Scientist: The target is a type II toxin-antitoxin system RelE/ParE family toxin from a Flavobacteriales bacterium. Residues are numbered sequentially along each chain as shown.

Target sequence: MNVIWSAWALAQLEQLHDWHCAEASQEVADRIVVEIFAVTRQLEELPYSGQFEPWLEHQGLGHRRVVVGNYKVVYRVLEEEVRIVDVFDSRQDPDKMTV

Starting nanobody: QVQLVESGGGLVQAGGSLRLSCAASGSTSSIKAVGWYRQAPGKQRELVAVIFSSRIKAYADSVEGRSTISSDNAKNTVYLQLSSLKPEDTAVYYCNAAANLESDDDWLESYWGQGTQVTVSS

Predicted structure:
Amino acid sequence: MNVIWSAWALAQLEQLHDWHCAEASQEVADRIVVEIFAVTRQLEELPYSGQFEPWLEHQGLGHRRVVVGNYKVVYRVLEEEVRIVDVFDSRQDPDKMTV
Amino acid sequence: QVQLVESGGGLVQAGGSLRLSCAASGSTSSIKAVGWYRQAPGKQRELVAVIFSSRIKAYADSVEGRSTISSDNAKNTVYLQLSSLKPEDTAVYYCNAAANLESDDDWLESYWGQGTQVTVSS
């Protein structure tokens, strides 16, 4: 199944890379980005493998998540594609998830 | 629409180098990220490196210290320089672009090239 990114989710991935470069190292930042892309390969084959995101259940839009370290890769499965809607730091206020 | 054409693959001796090119055409100003992927026979396609339009770059551990991704915006081309090549680097290399939809810039569409074969002999 095709996996596409929202512009917001891609921007979050860029921001987390910058943050880890500043707070740790480029090697750490690179590993997190690569791990997130590796998990999205799983979604191409197994689009329903992520659990439902409880914080977004009230919207009724079927949001799911895959956890990578401290990050949630938040997505929806539509008829012909998986849409990644956010990459969210789970240590932040969950009300700040953008969907 | 974005079209991608890879080139620069071939047969190379272990320890050698190659420069792969991903030439983009069409709506190239809408591209937000370009990634190089590879797929060896019987394996899943894996990310090798990505460059964002913001200049941020990230590399897989398997090529760390042996690869450089770069862009030439005047030519709409992204390069992957591979050095110290190993037989394990043998794969088809694909480029991928994430680009804004023309009618809705809140979403990115994914475009793939046809791939270029890299074969590293021992």

Every structure and every outcome discussed here is computed; none of these nanobodies has been made or tested in a laboratory.

The first candidate carries F52W, in CDR2. What does it do?

Colleague: Predicted affinity rises, and F52W joins the incumbent. The starting Phe52 packs against the target's Leu10, Leu13 and Glu14. Trp52 keeps all of those and adds Val33. The larger aromatic surface probably covers more of this greasy helical patch.

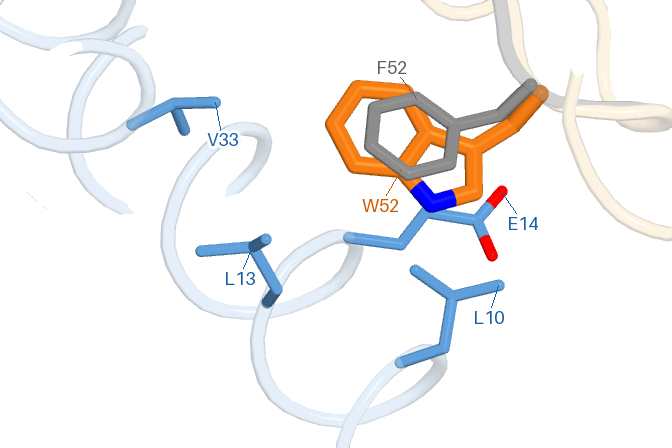
Close-up of F52W, with the old side chain in gray, the new one in orange and target residues Leu10, Leu13, Glu14 and Val33 in blue. The close-ups each come from a single predicted structure, whose polar contacts are dashed; the text counts only contacts that most of the models share.

Scientist: Now D106S, in CDR3. Asp106 pairs backbone to backbone with the target's Ala7. What happens with serine there?

Colleague: The candidate ranks lower in the predictions, so aspartate stays. Yet Ser106 keeps the backbone pairing with Ala7. The differences appear in CDR2: Ser54 loses its hydrogen bond to Glu14, Lys57 its backbone hydrogen bond to His17, and Ala58 its packing on Val33. Ser53 now bonds to Glu14, and Arg55 forms a salt bridge with Asp18. Nothing at position 106 itself explains the result.

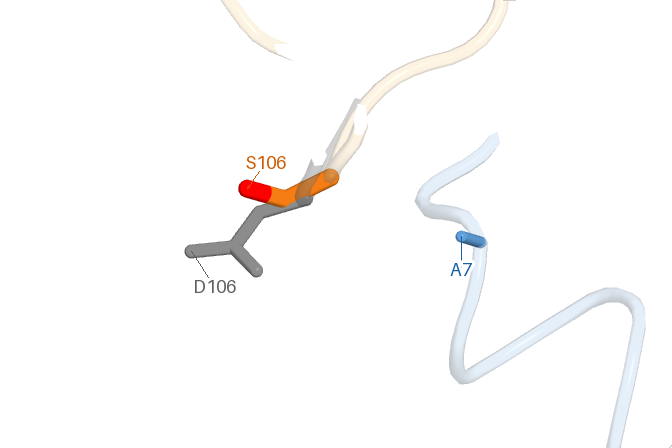
Close-up of D106S beside target residue Ala7.

Scientist: Back in CDR2, Ala58 sits against the target's Asp30 and Val33. What about A58Y?

Colleague: It is predicted to be strongly deleterious, and the incumbent keeps alanine. The small methyl group of Ala58 rests directly on Asp30 and Val33. For Tyr58 the prediction settles on no reliable placement, so its new contacts can't be read. A plausible reason is bulk: tyrosine is far larger than alanine, and the space here may not admit it.

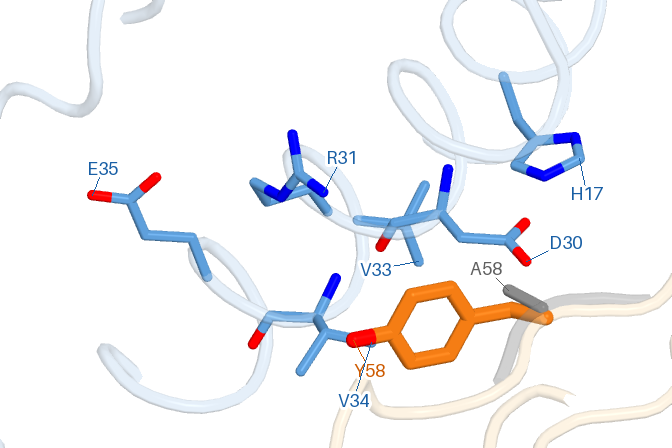
Close-up of A58Y, laid onto the earlier design's pose, with target residues His17, Asp30, Arg31, Val33, Val34 and Glu35.

Scientist: And A98L, at the start of CDR3?

Colleague: This swap is predicted to be advantageous and is carried forward. Ala98 lies near the target's Leu10 but makes little of it. Leu98 packs against both Trp5 and Leu10. In exchange, the binder's Trp107 gives up contacts with Ile84 and Val85. The likely benefit is a larger hydrophobic side chain facing hydrophobic neighbors.

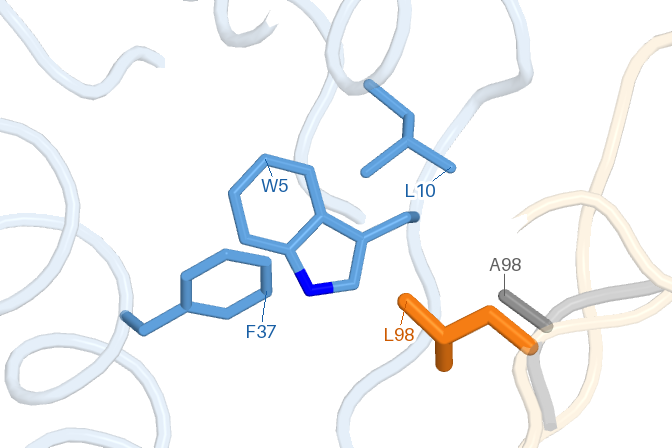
Close-up of A98L with target residues Trp5, Leu10 and Phe37.

Scientist: The next candidate combines S54G/I56V in CDR2 with L98I/L108I in CDR3. How does the set fare?

Colleague: Predicted affinity falls sharply, and none of the four is kept. In the incumbent, Ser54 hydrogen-bonds to Glu14, Ile56 packs on Glu14 and His17, and Leu98 covers Trp5 and Leu10. Leu108 does the most: it pairs with Trp5 through the backbone and packs on Trp5, Ser6, Ala7 and Leu10. None of the replacements has a dependable predicted position. Glycine has no side chain with which to replace serine's polar group, which may contribute, but the four swaps can't be separated here.

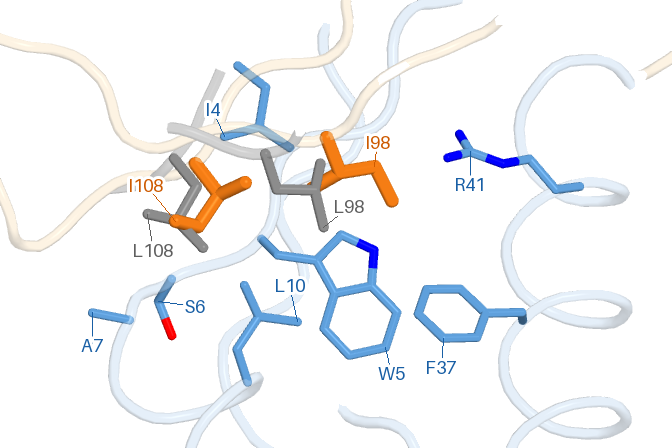
Close-up of L108I and L98I with target residues Ile4, Trp5, Ser6, Ala7, Leu10, Phe37 and Arg41.

Scientist: Another set: A33L in CDR1, with L101R/D105P/W107L in CDR3. Where does that land?

Colleague: It ranks higher in the predictions, and all four swaps enter the incumbent. Ala33 hardly meets the target's Leu10, whereas Leu33 packs on Leu10 and Phe37. Leu101 has no steady partner; Arg101 forms a salt bridge with Glu81, though it also sits near the like-charged Arg83. Position 105 stays at the margin, near Ala7, before and after. Leu107 keeps Trp107's packing on Ile4, Ser6 and Arg83 but loses Trp5. Elsewhere, the binder's Tyr37 gains packing on Arg41, while Trp52 loses Phe37. Opposite charges at Arg101 and Glu81 plausibly help, but the gain belongs to the set.

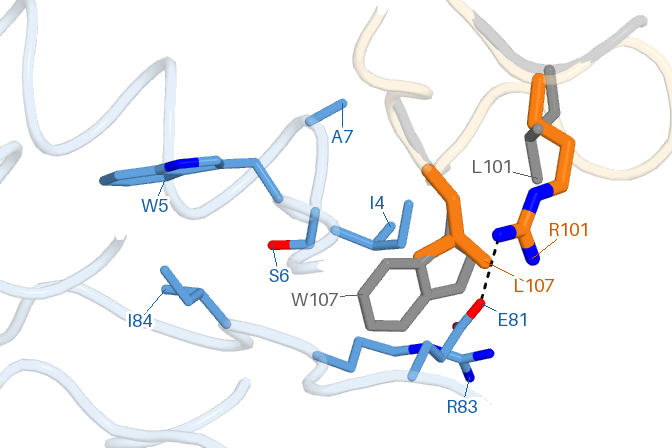
Close-up of W107L and L101R with target residues Ile4, Trp5, Ser6, Ala7, Glu81, Arg83 and Ile84.

Scientist: Val50, in CDR2, packs on the target's Phe37. Would V50Y change much?

Colleague: It is predicted to be damaging, so valine remains. Tyr50 still packs on Phe37, but the neighborhood changes: Ser54 loses its hydrogen bond to Glu14, Lys57 its backbone bond to His17, and Ala58 its contact with Val33. Perhaps the bulkier side chain unsettles the rest of CDR2.

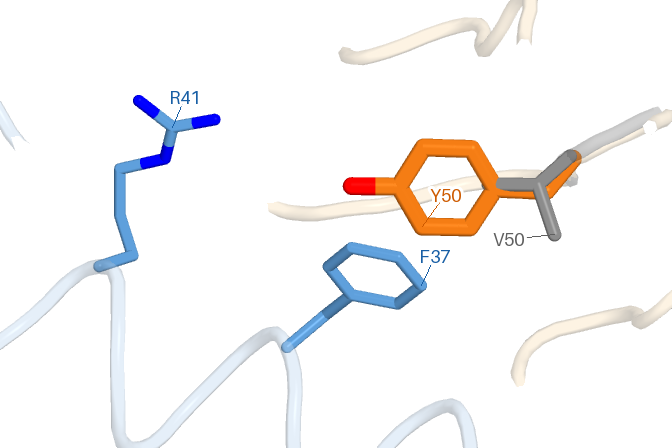
Close-up of V50Y with target residues Phe37 and Arg41.

Scientist: Then A58S in CDR2 together with D106V/L108P/S110M in CDR3?

Colleague: A large drop in predicted affinity; the incumbent is unchanged. Before the swaps, Ala58 packs on Asp30 and Val33, Asp106 pairs with Ala7, and Leu108 holds Trp5 by backbone and side chain alike. Ser110 only skirts Asn2, Val3 and Ile4. Afterward, none of the four new residues is placed with confidence. Proline is poorly suited to backbone hydrogen bonding, so L108P is a suspect, but this candidate can't single it out.

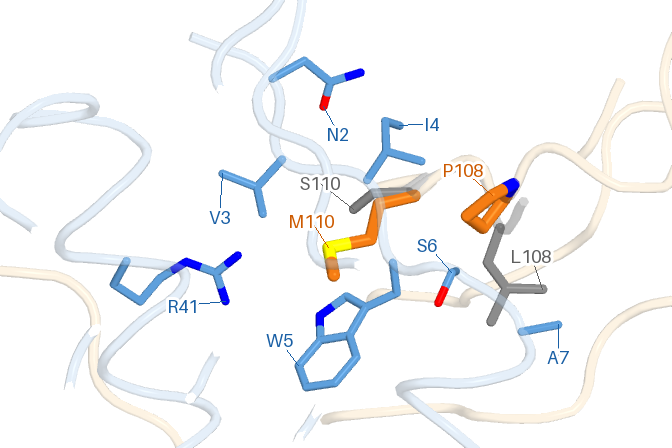
Close-up of L108P and S110M, laid onto the earlier design's pose, with target residues Asn2, Val3, Ile4, Trp5, Ser6, Ala7 and Arg41.

Scientist: What about K57T, still in CDR2?

Colleague: Predicted to be neutral, and lysine stays. Lys57 reaches the target's His17 through its backbone, and Thr57 does the same while adding a backbone hydrogen bond to Gln26. Tyr37 in the binder loses its hydrogen bond to Arg41. Because the bond at 57 comes from the backbone, the side chain probably matters less.

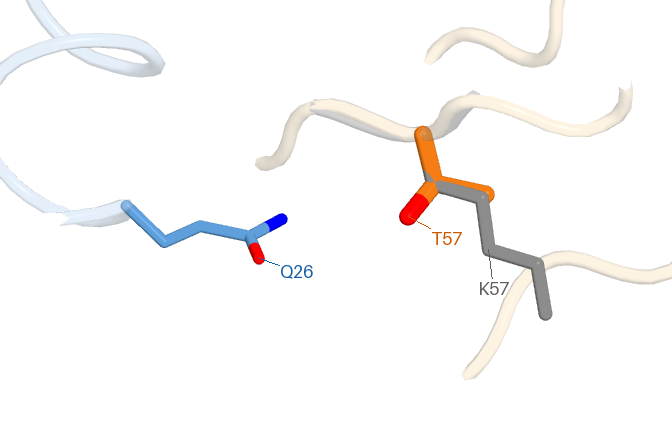
Close-up of K57T with target residue Gln26.

Scientist: Lys32 is in CDR1, near the target's Leu10. Does K32R matter?

Colleague: Little changes: the swap is predicted to be tolerated, with no gain to carry forward. Lysine and arginine are both positively charged, and each only grazes Leu10. A side chain at the edge of the interface has little to win or lose here, it seems.

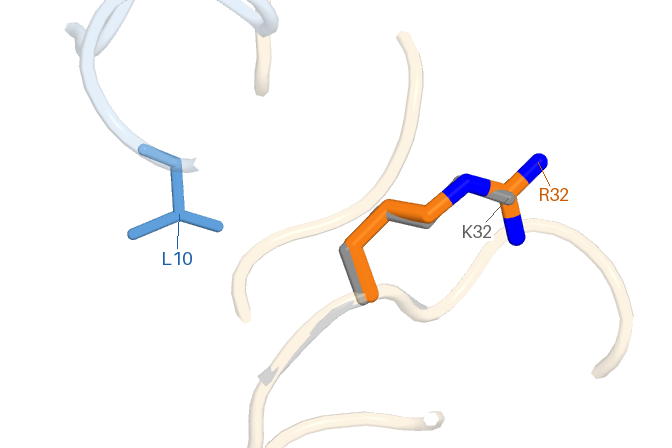
Close-up of K32R with target residue Leu10.

Scientist: Position 106 again, this time D106F. Does a large aromatic fit there?

Colleague: Predicted affinity holds steady, and the incumbent keeps Asp106. Phe106 maintains the backbone pairing with the target's Ala7, and no new side-chain contact appears. The shared backbone bond may be why so different a side chain is accepted.

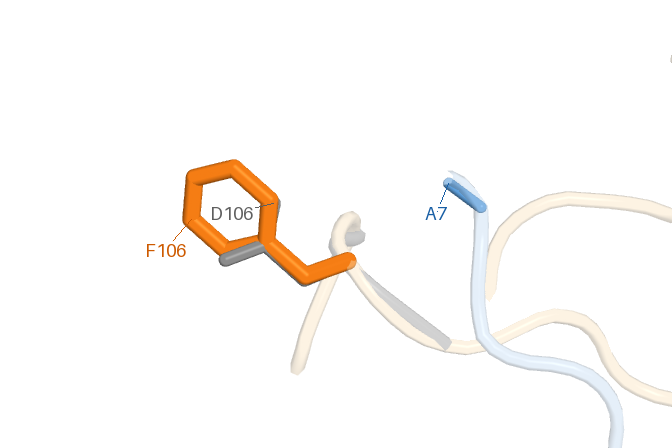
Close-up of D106F with target residue Ala7.

Scientist: D106S has been tried before, but the incumbent has since gained A98L and A33L/L101R/D105P/W107L. How does D106S do now?

Colleague: This time it ranks level with the incumbent in the predictions, and aspartate is still retained. Ser106 again pairs with Ala7 through the backbone, but the CDR2 losses seen earlier don't recur. The effect of this swap therefore depends on its background, and the contacts don't show which of the later changes makes the difference.

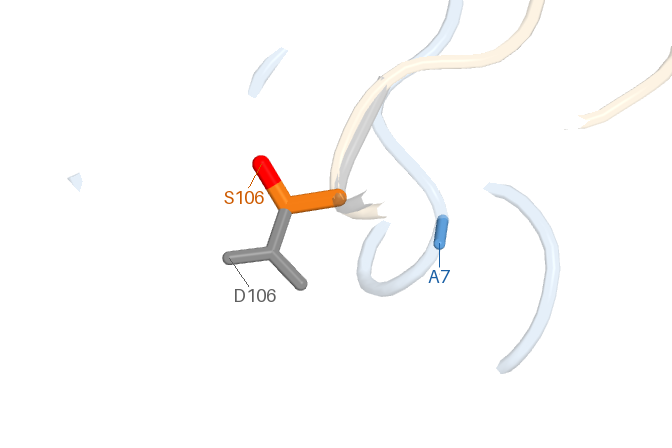
Close-up of D106S in the updated design, with target residue Ala7.

Scientist: Now L108P alone. What does that single swap do?

Colleague: It is predicted to be severely deleterious, and Leu108 stays. Leucine offers both a backbone bond to Trp5 and packing on Trp5, Ser6, Ala7 and Leu10. Pro108 has no trustworthy placement. Proline's limited backbone hydrogen bonding is a likely cause. This also shows that L108P is enough by itself for a large loss, without the swaps that accompanied it before.

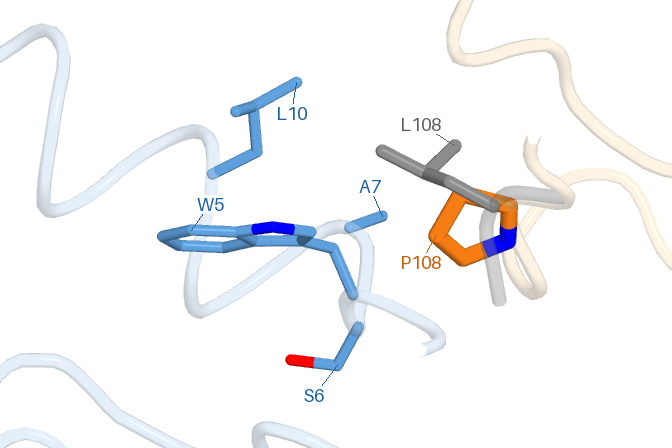
Close-up of L108P, laid onto the earlier design's pose, with target residues Trp5, Ser6, Ala7 and Leu10.

Scientist: And K32N, which removes the positive charge in CDR1?

Colleague: No meaningful shift in predicted affinity, so lysine is kept. Asn32 brushes Leu10 much as Lys32 does, although the binder's Tyr37 loses its packing on Arg41. With arginine tolerated too, charge at position 32 appears to count for little.

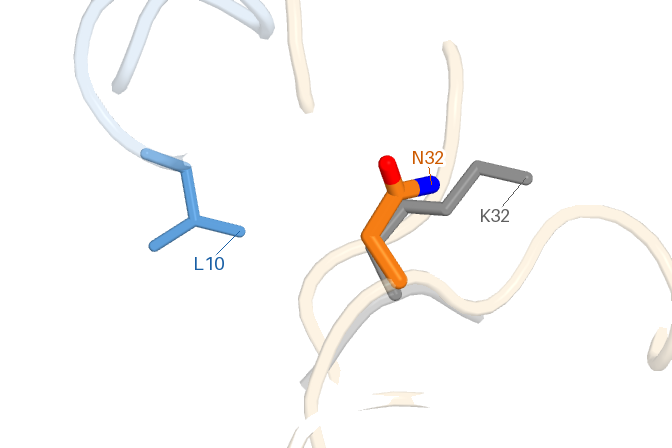
Close-up of K32N with target residue Leu10.

Scientist: W52F restores the original residue in CDR2. Is tryptophan still worth having in this background?

Colleague: The two are predicted to be about equal, and the incumbent retains Trp52. Tryptophan packs on Leu13, Glu14 and Val33; phenylalanine trades Val33 for Leu10. Leu98 loses its own contact with Leu10. Either aromatic seems able to cover this patch, so the earlier advantage of tryptophan doesn't reappear here.

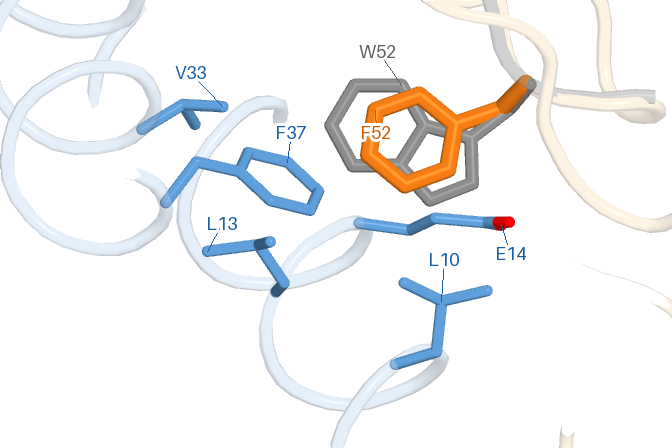
Close-up of W52F with target residues Leu10, Leu13, Glu14, Val33 and Phe37.

Scientist: Next, L33Y/V50L/L107Y/L108I, spanning all three regions already discussed. What is the outcome?

Colleague: The candidate ranks lower in the predictions, and the incumbent stands. Tyr33 keeps Phe37 but loses Leu10. Leu50 still packs on Phe37, and Tyr107 matches Leu107's contacts with Ile4, Ser6 and Arg83. Ile108 keeps the backbone bond to Trp5 but no longer packs on Ser6. Arg55 gains salt bridges with Glu14 and Asp18, while Ser54 loses its bond to Glu14, Tyr37 its bond to Arg41, and Leu47 its packing on Phe37. The new charge pairs evidently don't compensate, but no single swap can be blamed.

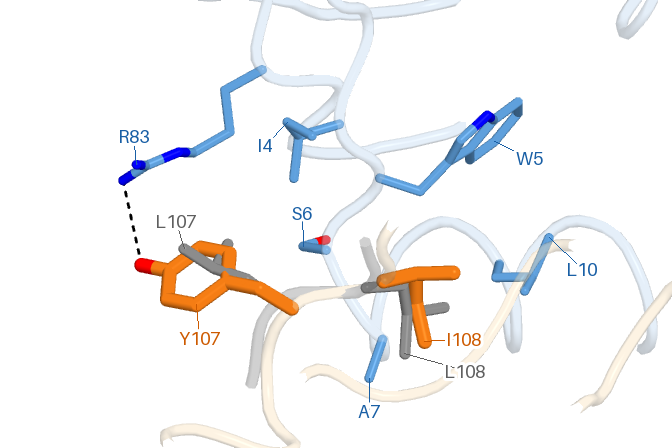
Close-up of L108I and L107Y with target residues Ile4, Trp5, Ser6, Ala7, Leu10 and Arg83.

Scientist: And V50S/S54R in CDR2 with R101Q/L107G in CDR3?

Colleague: Predicted affinity falls heavily, and all four are rejected. At stake are Val50's packing on Phe37, Ser54's bond to Glu14, Arg101's salt bridge with Glu81, and Leu107's packing on Ile4, Ser6 and Arg83. No replacement is confidently placed. Glutamine is uncharged and glycine lacks a side chain, so lost charge pairing and lost packing may both contribute, in unknown shares.

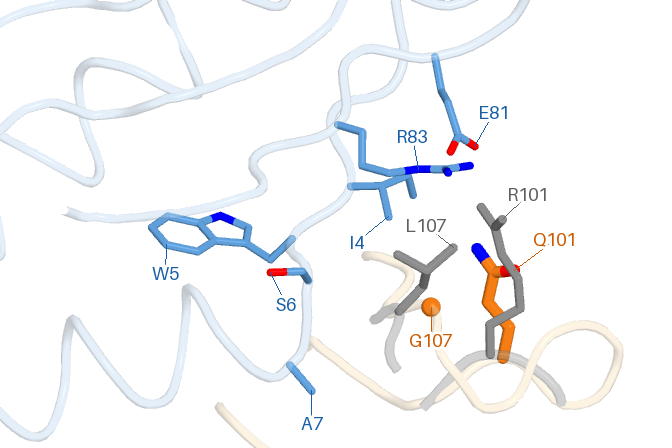
Close-up of L107G and R101Q, laid onto the earlier design's pose, with target residues Ile4, Trp5, Ser6, Ala7, Glu81 and Arg83.

Scientist: So which design stands as the overall best?

Colleague: The one carrying F52W, A98L and A33L/L101R/D105P/W107L. Its predicted affinity is far above the starting nanobody's.

Final design: QVQLVESGGGLVQAGGSLRLSCAASGSTSSIKLVGWYRQAPGKQRELVAVIWSSRIKAYADSVEGRSTISSDNAKNTVYLQLSSLKPEDTAVYYCNALANRESDPDLLESYWGQGTQVTVSS

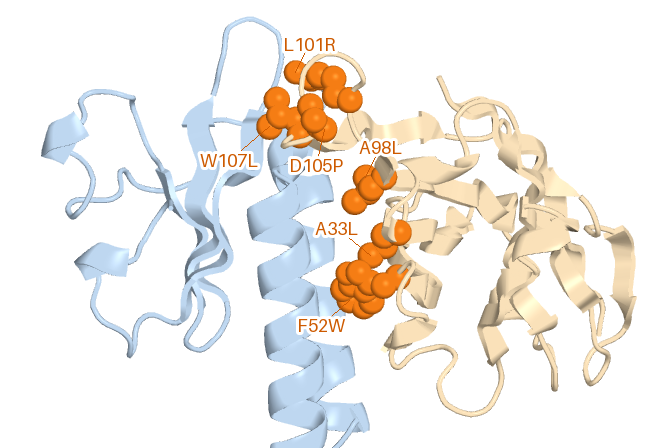
The whole final complex, with the target in pale blue, the binder in pale orange and the side chains that differ from the start as orange spheres.

Scientist: What, then, does this target want from a binder?

Colleague: The predictions favor a hydrophobic core with a few well-placed polar contacts. Leu108 is central, joining backbone pairing with Trp5 to broad packing; proline there is strongly disfavored, and isoleucine appears only in sets that rank lower. Leucine at 98 is favored over alanine, facing Trp5 and Leu10. Leucines at 33 and 107 belong to a favorable set, though their separate shares are unknown.

In CDR2, position 52 wants an aromatic, with the preference for tryptophan over phenylalanine depending on background. Position 50 suits valine against Phe37 better than tyrosine. Position 58 wants something small: alanine fits, tyrosine does not, and serine is untested alone.

Among polar contacts, Arg101 opposite Glu81 looks sensible but is never isolated. Ser54's bond to Glu14 deserves protection: it disappears in each candidate with a readable interface that ranks lower, although that is an association, not proof. Positions 32 and 57 are tolerant of the side chains tried. So is 106 in the later background, where its backbone pairing with Ala7 persists.

What to avoid, then, is proline at 108, bulk at 58 or 50, and changes that disturb CDR2's hold on Glu14 and His17.